Student: The target is a DUF6979 family protein: MKEKISNYNKYGLAAKEATLMGGNPVESWGIAVKDFESKSAKIKGCPKNAFLGLCEAGLVKGIKPVSYFKRKRENLNKKYAIKAVELLALDSNLSKNELWKKVREELSIGEKEHNSQMDVVLALWDKKLIQLK

The starting nanobody, numbered sequentially, is: QVQLQESGGGLVQPGGSLRLSCTASESLSSILSMGWYRQISGKERELVARITLFADLPDYSDSVKGRFTITRDNTKNTVYLQMNSLKRGDTAVYYCNARVPKNTKLQNIWGQGTQVTVSS

The predicted pose of the binder on its target:
Amino acid sequence: MKEKISNYNKYGLAAKEATLMGGNPVESWGIAVKDFESKSAKIKGCPKNAFLGLCEAGLVKGIKPVSYFKRKRENLNKKYAIKAVELLALDSNLSKNELWKKVREELSIGEKEHNSQMDVVLALWDKKLIQLK
Amino acid sequence: QVQLQESGGGLVQPGGSLRLSCTASESLSSILSMGWYRQISGKERELVARITLFADLPDYSDSVKGRFTITRDNTKNTVYLQMNSLKRGDTAVYYCNARVPKNTKLQNIWGQGTQVTVSS
């Protein structure tokens, strides 16, 4: 059955690639972004932390649900990603802009642009790599 | 269809505590999230606390952070709201809500409402 195609960027593709590599998602993410054009693109934290947050929560198929962060700090990117998964489970046809708007409304975070976190979530969702436990 | 049974409300003095319970008719594993909204007289229903069950991740409104705690007990299909340091402004009807996955008749399920009154 064909699903609606969501528009997601290179960070969404990196999350898909890192998932399919299996193993340690921190290392796999590093491999997936190593050929990006600039240093700032390679080290961008928001999409990486969203991806690792989903992995830590056990929501990514084939990835062990353990802590991938050295410090026990609030990970806002994890909160955004998990809320987005819930919203997609309620309405799988949400576009990237609609999804982010609903995440902002649900978490009361006002006017704020996402930084590729929704691209990560949508790529994994659309490729059926998200699992709900 | 998931049904919700609420309990635990009542009358309490300022500074007191209450625990609300919300029991689902099905396993919590079949529910995306559960939580409480409240309706203060003369105001619109507002979020109090919600837990995303598949990620064990709570979220709280600013007005209750540090005073209220949402928890779950999978063996009893129940979510609890522990309300401490209650204030007169917490007086409201508290409604349990559950969000269930796509492809059910109703994706938002509401409890009957539980009165909480904070008065000296």

Tutor: All structures and binding effects here are computed, not measured.

Student: Round one is R99F/P101V, in CDR3. Binder R99 forms salt bridges with target E86 and E106, rests on L90 and lies near K83; binder P101 grazes target A89. True or false: relative to the start, this would favor binding.

Tutor: False; it is predicted to disfavor binding strongly. No reliable pose emerges. Losing the salt bridges is a plausible cause, though P101V may contribute.

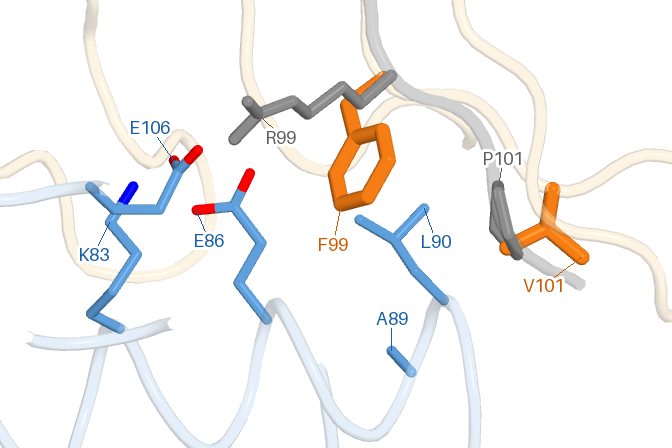
R99F/P101V is overlaid on the earlier pose by target E86, A89 and E106, with old side chains gray, new ones orange and target residues blue. In every panel, a dashed line is a polar contact in that particular model; some don't hold up in repeat predictions, and the text doesn't count them.

Student: Round two replaces R99 again, along with binder S29, which brushes target K133. What's the binding outcome of S29N/R99Y?

Tutor: A large predicted reduction. N29 still only brushes the target, while Y99 lies against target E86 and L90 in a shifted pose. A neutral ring probably cannot replace arginine's pairing with the acids.

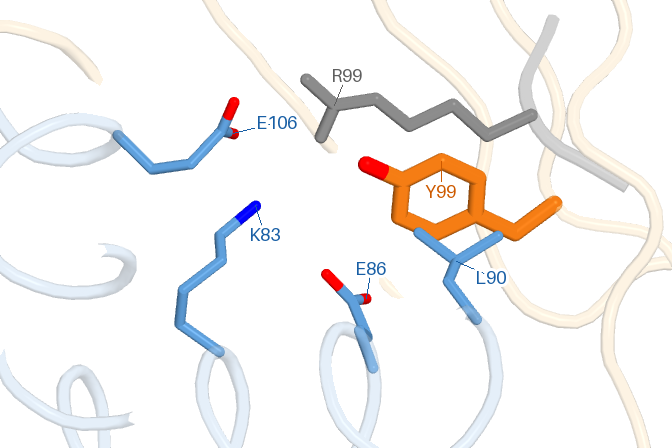
R99Y is shown with target K83, E86, L90 and E106.

Student: In CDR2, F54 nestles among target L59, I82, V85, E86 and L132, and binder D59 pairs with target K79. Is it true that F54L/D59R would leave binding unaffected?

Tutor: No, predicted binding drops sharply, with no dependable pose. Leucine may underfill that largely hydrophobic patch, and arginine may repel target K79.

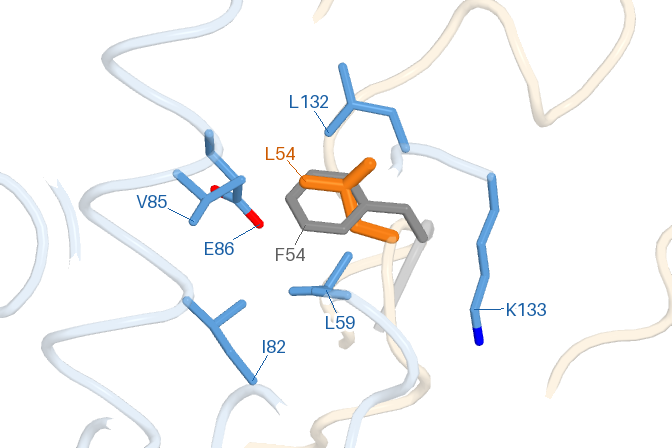
F54L is shown with target L59, I82, V85 and L132.

Student: Binder S33 hydrogen-bonds to target E86, binder A55 touches target I82, and binder Q107 bonds to the backbone of target L90. Does S33P/A55P/Q107L compromise recognition?

Tutor: Yes, modelled recognition suffers badly. The pose is uncertain, but these side chains cannot make the old hydrogen bonds, and prolines may distort the loops.

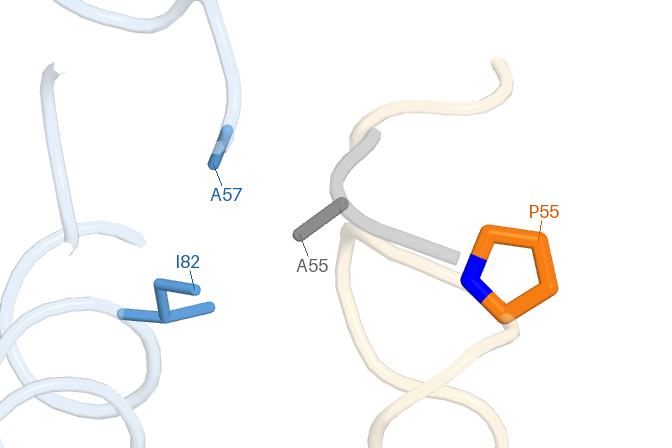
A55P is overlaid on the earlier pose beside target A57 and I82.

Student: Round five revisits R99 and Q107 and changes binder T52, which touches target I82 and hydrogen-bonds to E86. True or false: T52Y/R99H/Q107V would boost affinity.

Tutor: False; predicted affinity falls steeply. Y52 and H99 both hydrogen-bond to target E86, but V107 makes no lasting contact, and the pose shifts binder L32 off target A89 and L90. The missing salt bridges are again a likely factor.

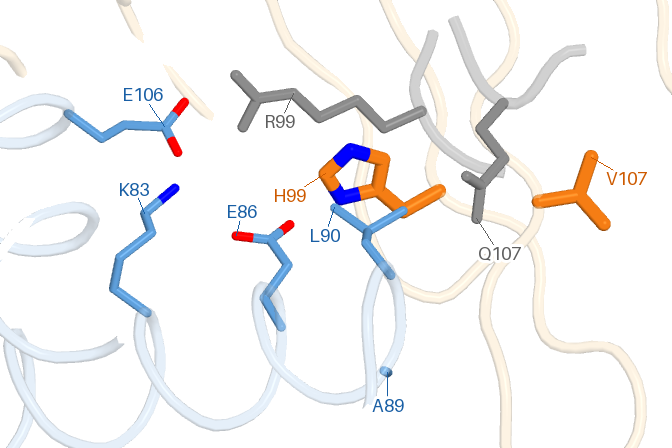
R99H/Q107V is shown with target E86, L90 and E106.

Student: So the start remains the running best. Its P101 grazes target A89, and its L106 has no stable contact. True or false: P101K/L106A would favor binding.

Tutor: True, predicted binding improves, and both mutations carry forward. K101 hydrogen-bonds to the backbone of target A89 and L90, and binder A106 settles against L90, although binder Q107 loses its backbone bond. Lysine may suit the exposed carbonyls near this helix's end, but neither mutation is tested alone.

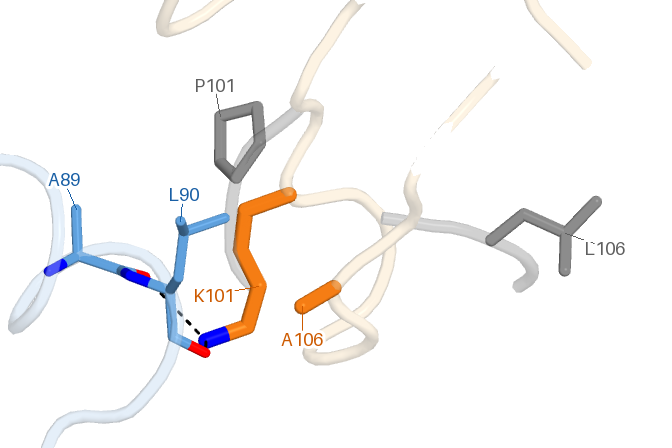
P101K/L106A is shown with target A89 and L90.

Student: Binder L57 lies against target K79 and I82, and binder V100 skims target L90. What's the binding outcome of L57F/V100L?

Tutor: A predicted improvement, giving a new running best. F57 spans target K78, K79 and I82, while binder L100 remains peripheral. The ring plausibly covers more of the lysines' hydrocarbon stems. Elsewhere, binder A55 meets target L59 and framework K65 pairs with target E74, while binder K101 loses its bond to target A89.

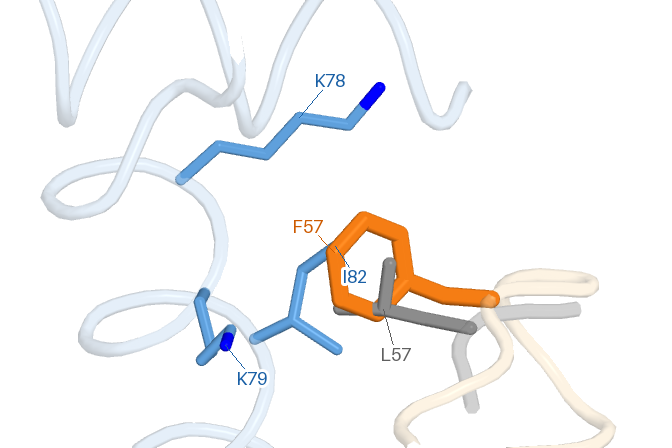
L57F is shown with target K78, K79 and I82.

Student: Binder L32 touches target A89 and L90, binder T52 still bonds to target E86, and binder K102 has no regular partner. Is it true that L32V/T52I/K102R would leave binding unaffected?

Tutor: No, predicted binding rises, and all three are kept. V32 contacts target E86, A89 and L90. I52 gives up the hydrogen bond but fits against target I82, K83 and E86, while binder R102 stays free. A snugger fit along the helix may explain the joint gain.

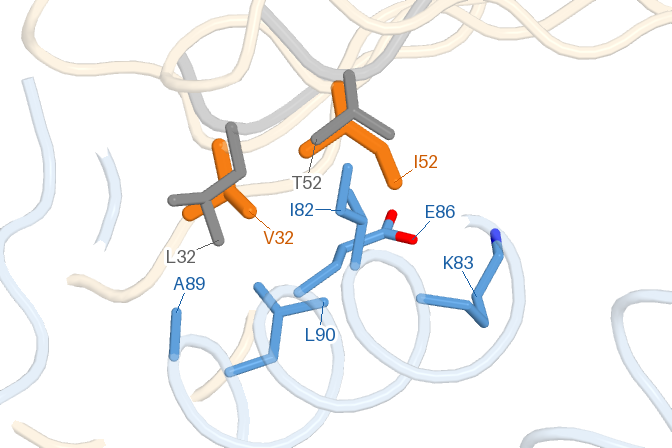
L32V/T52I is shown with target I82, K83, E86, A89 and L90.

Student: Binder A55 now touches target L59, and binder A106 touches target L90. Does A55Y/A106L compromise recognition?

Tutor: Yes, severely, according to the prediction. With no trustworthy pose, crowding where a small alanine sat is only a guess.

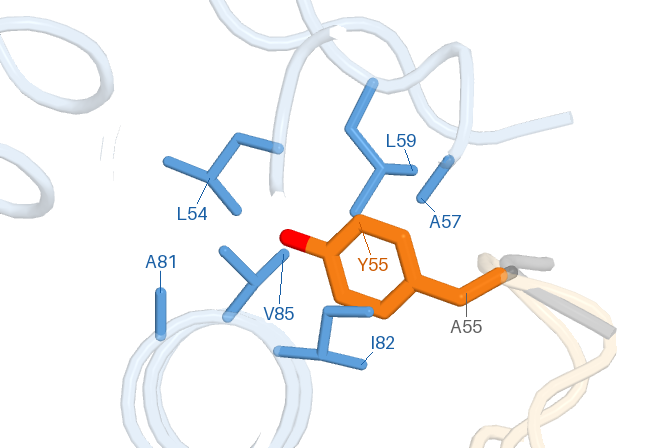
A55Y is overlaid on the earlier pose near target A57, L59, I82 and V85.

Student: Binder L53 has no persistent contact, and binder K101 leans on target L90. True or false: L53R/K101D would boost affinity.

Tutor: False; computed affinity goes far down, and the binder cannot be placed reliably. Aspartate may sit poorly near the helix's carbonyls, or arginine may disturb CDR2.

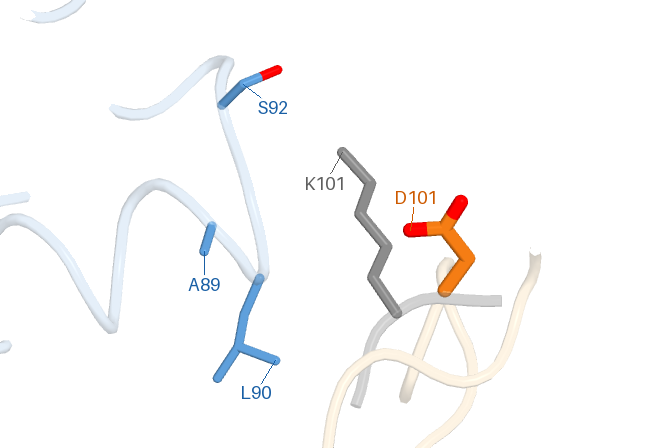
K101D is shown with target A89, L90 and S92.

Student: Binder V32 contacts target E86, A89 and L90, while binder Q107 now lacks a stable partner. True or false: relative to the running best, V32I/Q107L would favor binding.

Tutor: False; predicted binding is about the same, so neither is kept. I32 makes the same contacts and binder L107 stays free, suggesting that both changes are tolerated.

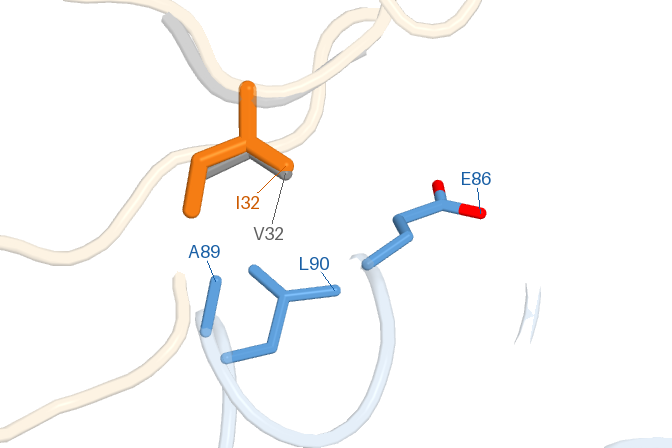
V32I is shown with target E86, A89 and L90.

Student: Binder R50 sits near the like charge of target K83, and binder F57 covers target K78, K79 and I82. What's the binding outcome of R50G/F57L?

Tutor: A predicted reduction. G50 makes no lasting contact, and L57 reaches only target I82. Lost packing, or glycine's flexibility, may outweigh any relief from repulsion.

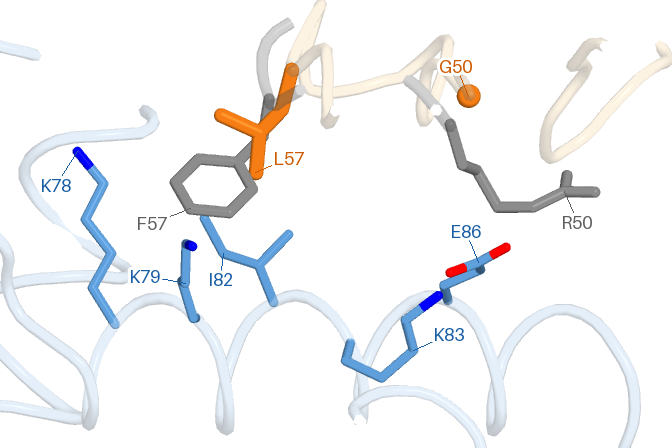
R50G/F57L is shown with target K78, K79, I82 and K83.

Student: Binder D59 pairs with target K79, and binder A106 rests on target L90. Is it true that D59R/A106L would leave binding unaffected?

Tutor: No, modelled binding drops heavily. R59 reaches target L107 and the backbone of E106, but loses the salt bridge and approaches target K83. Binder L106 still touches target L90, so charge reversal seems the likelier cause, even though binder R50 gains a salt bridge to target E86.

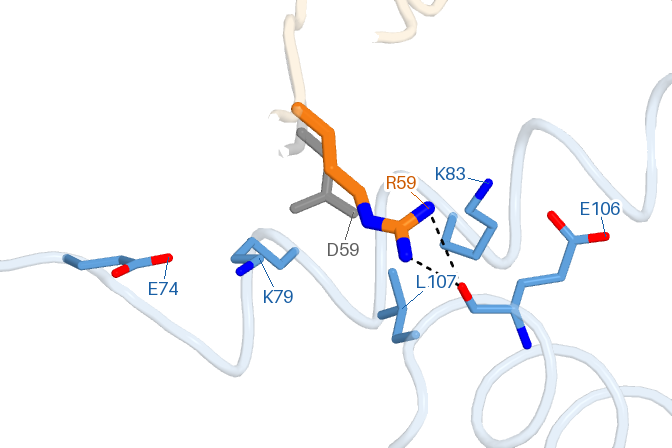
D59R is shown with target K79, K83, E106 and L107.

Student: Binder F54 sits among target L59, V85, E86 and L132, while binder A55 and A106 touch target L59 and L90, respectively. Does F54E/A55Y/A106L compromise recognition?

Tutor: Yes, predicted recognition is far poorer, with no credible pose. An acid probably suits neither the hydrophobic patch nor target E86, and the bulkier replacements for alanine may add strain.

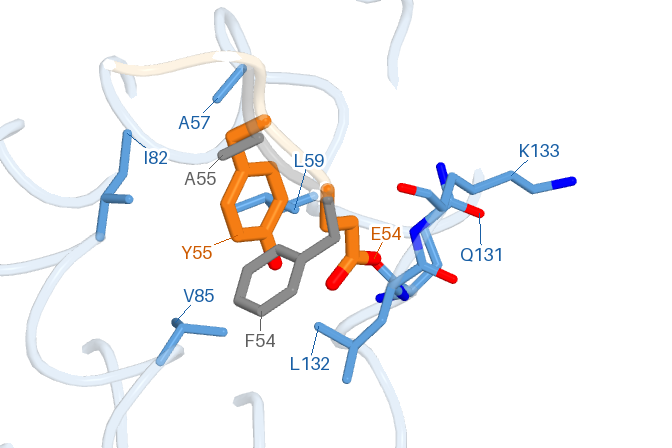
F54E/A55Y is overlaid on the earlier pose near target L59, I82, V85 and L132.

Student: Binder R50 still neighbors target K83, and binder L53 remains unengaged. True or false: R50F/L53I would boost affinity.

Tutor: False; expected affinity goes down. F50 lies against target K83 and L107, binder I53 stays free, and binder I52 loses touch with target K83. The contacts don't clearly explain the decline.

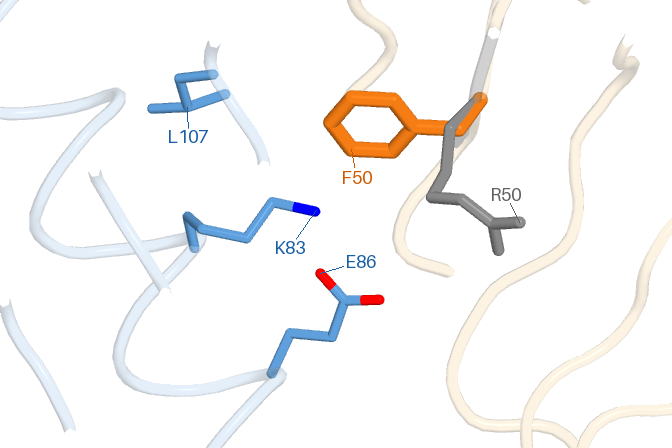
R50F is shown with target K83, E86 and L107.

Student: Which design is best overall?

Tutor: The one from round eight, carrying L32V/T52I/L57F/V100L/P101K/K102R/L106A. It is predicted to bind far better than the start, with a confidently modelled interface.

Its sequence is: QVQLQESGGGLVQPGGSLRLSCTASESLSSIVSMGWYRQISGKERELVARIILFADFPDYSDSVKGRFTITRDNTKNTVYLQMNSLKRGDTAVYYCNARLKRNTKAQNIWGQGTQVTVSS

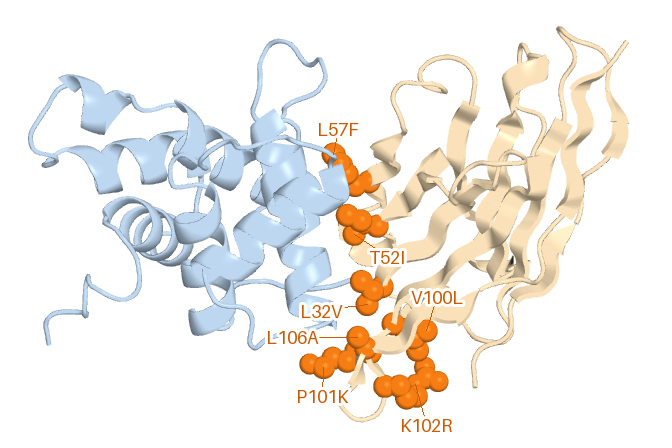
The final complex shows the target in pale blue and the binder in pale orange, with side chains changed from the start as orange spheres.

Student: What does this target want from a binder?

Tutor: The predictions favor close packing along the target helix from K78 to L90, supported by complementary polar groups. Binder R99 pairs with target E86 and E106, binder D59 pairs with target K79, and binder S33 hydrogen-bonds to target E86.

Around these, they favor aromatic rings at binder 54, against target L59, V85 and L132, and at binder 57, across target K78, K79 and I82. Branched hydrophobic side chains suit binder 32 and 52, while lysine at 101 and alanine at 106 sit well against target L90.

They argue against removing the charge at binder 99, reversing it at 59 or 101, shrinking or charging 54, adding prolines at 33 and 55, or enlarging 55 and 106. Both rounds replacing binder R50 also fare worse, despite its like-charged neighbor. Every round combines mutations, so these preferences for single positions remain inferences.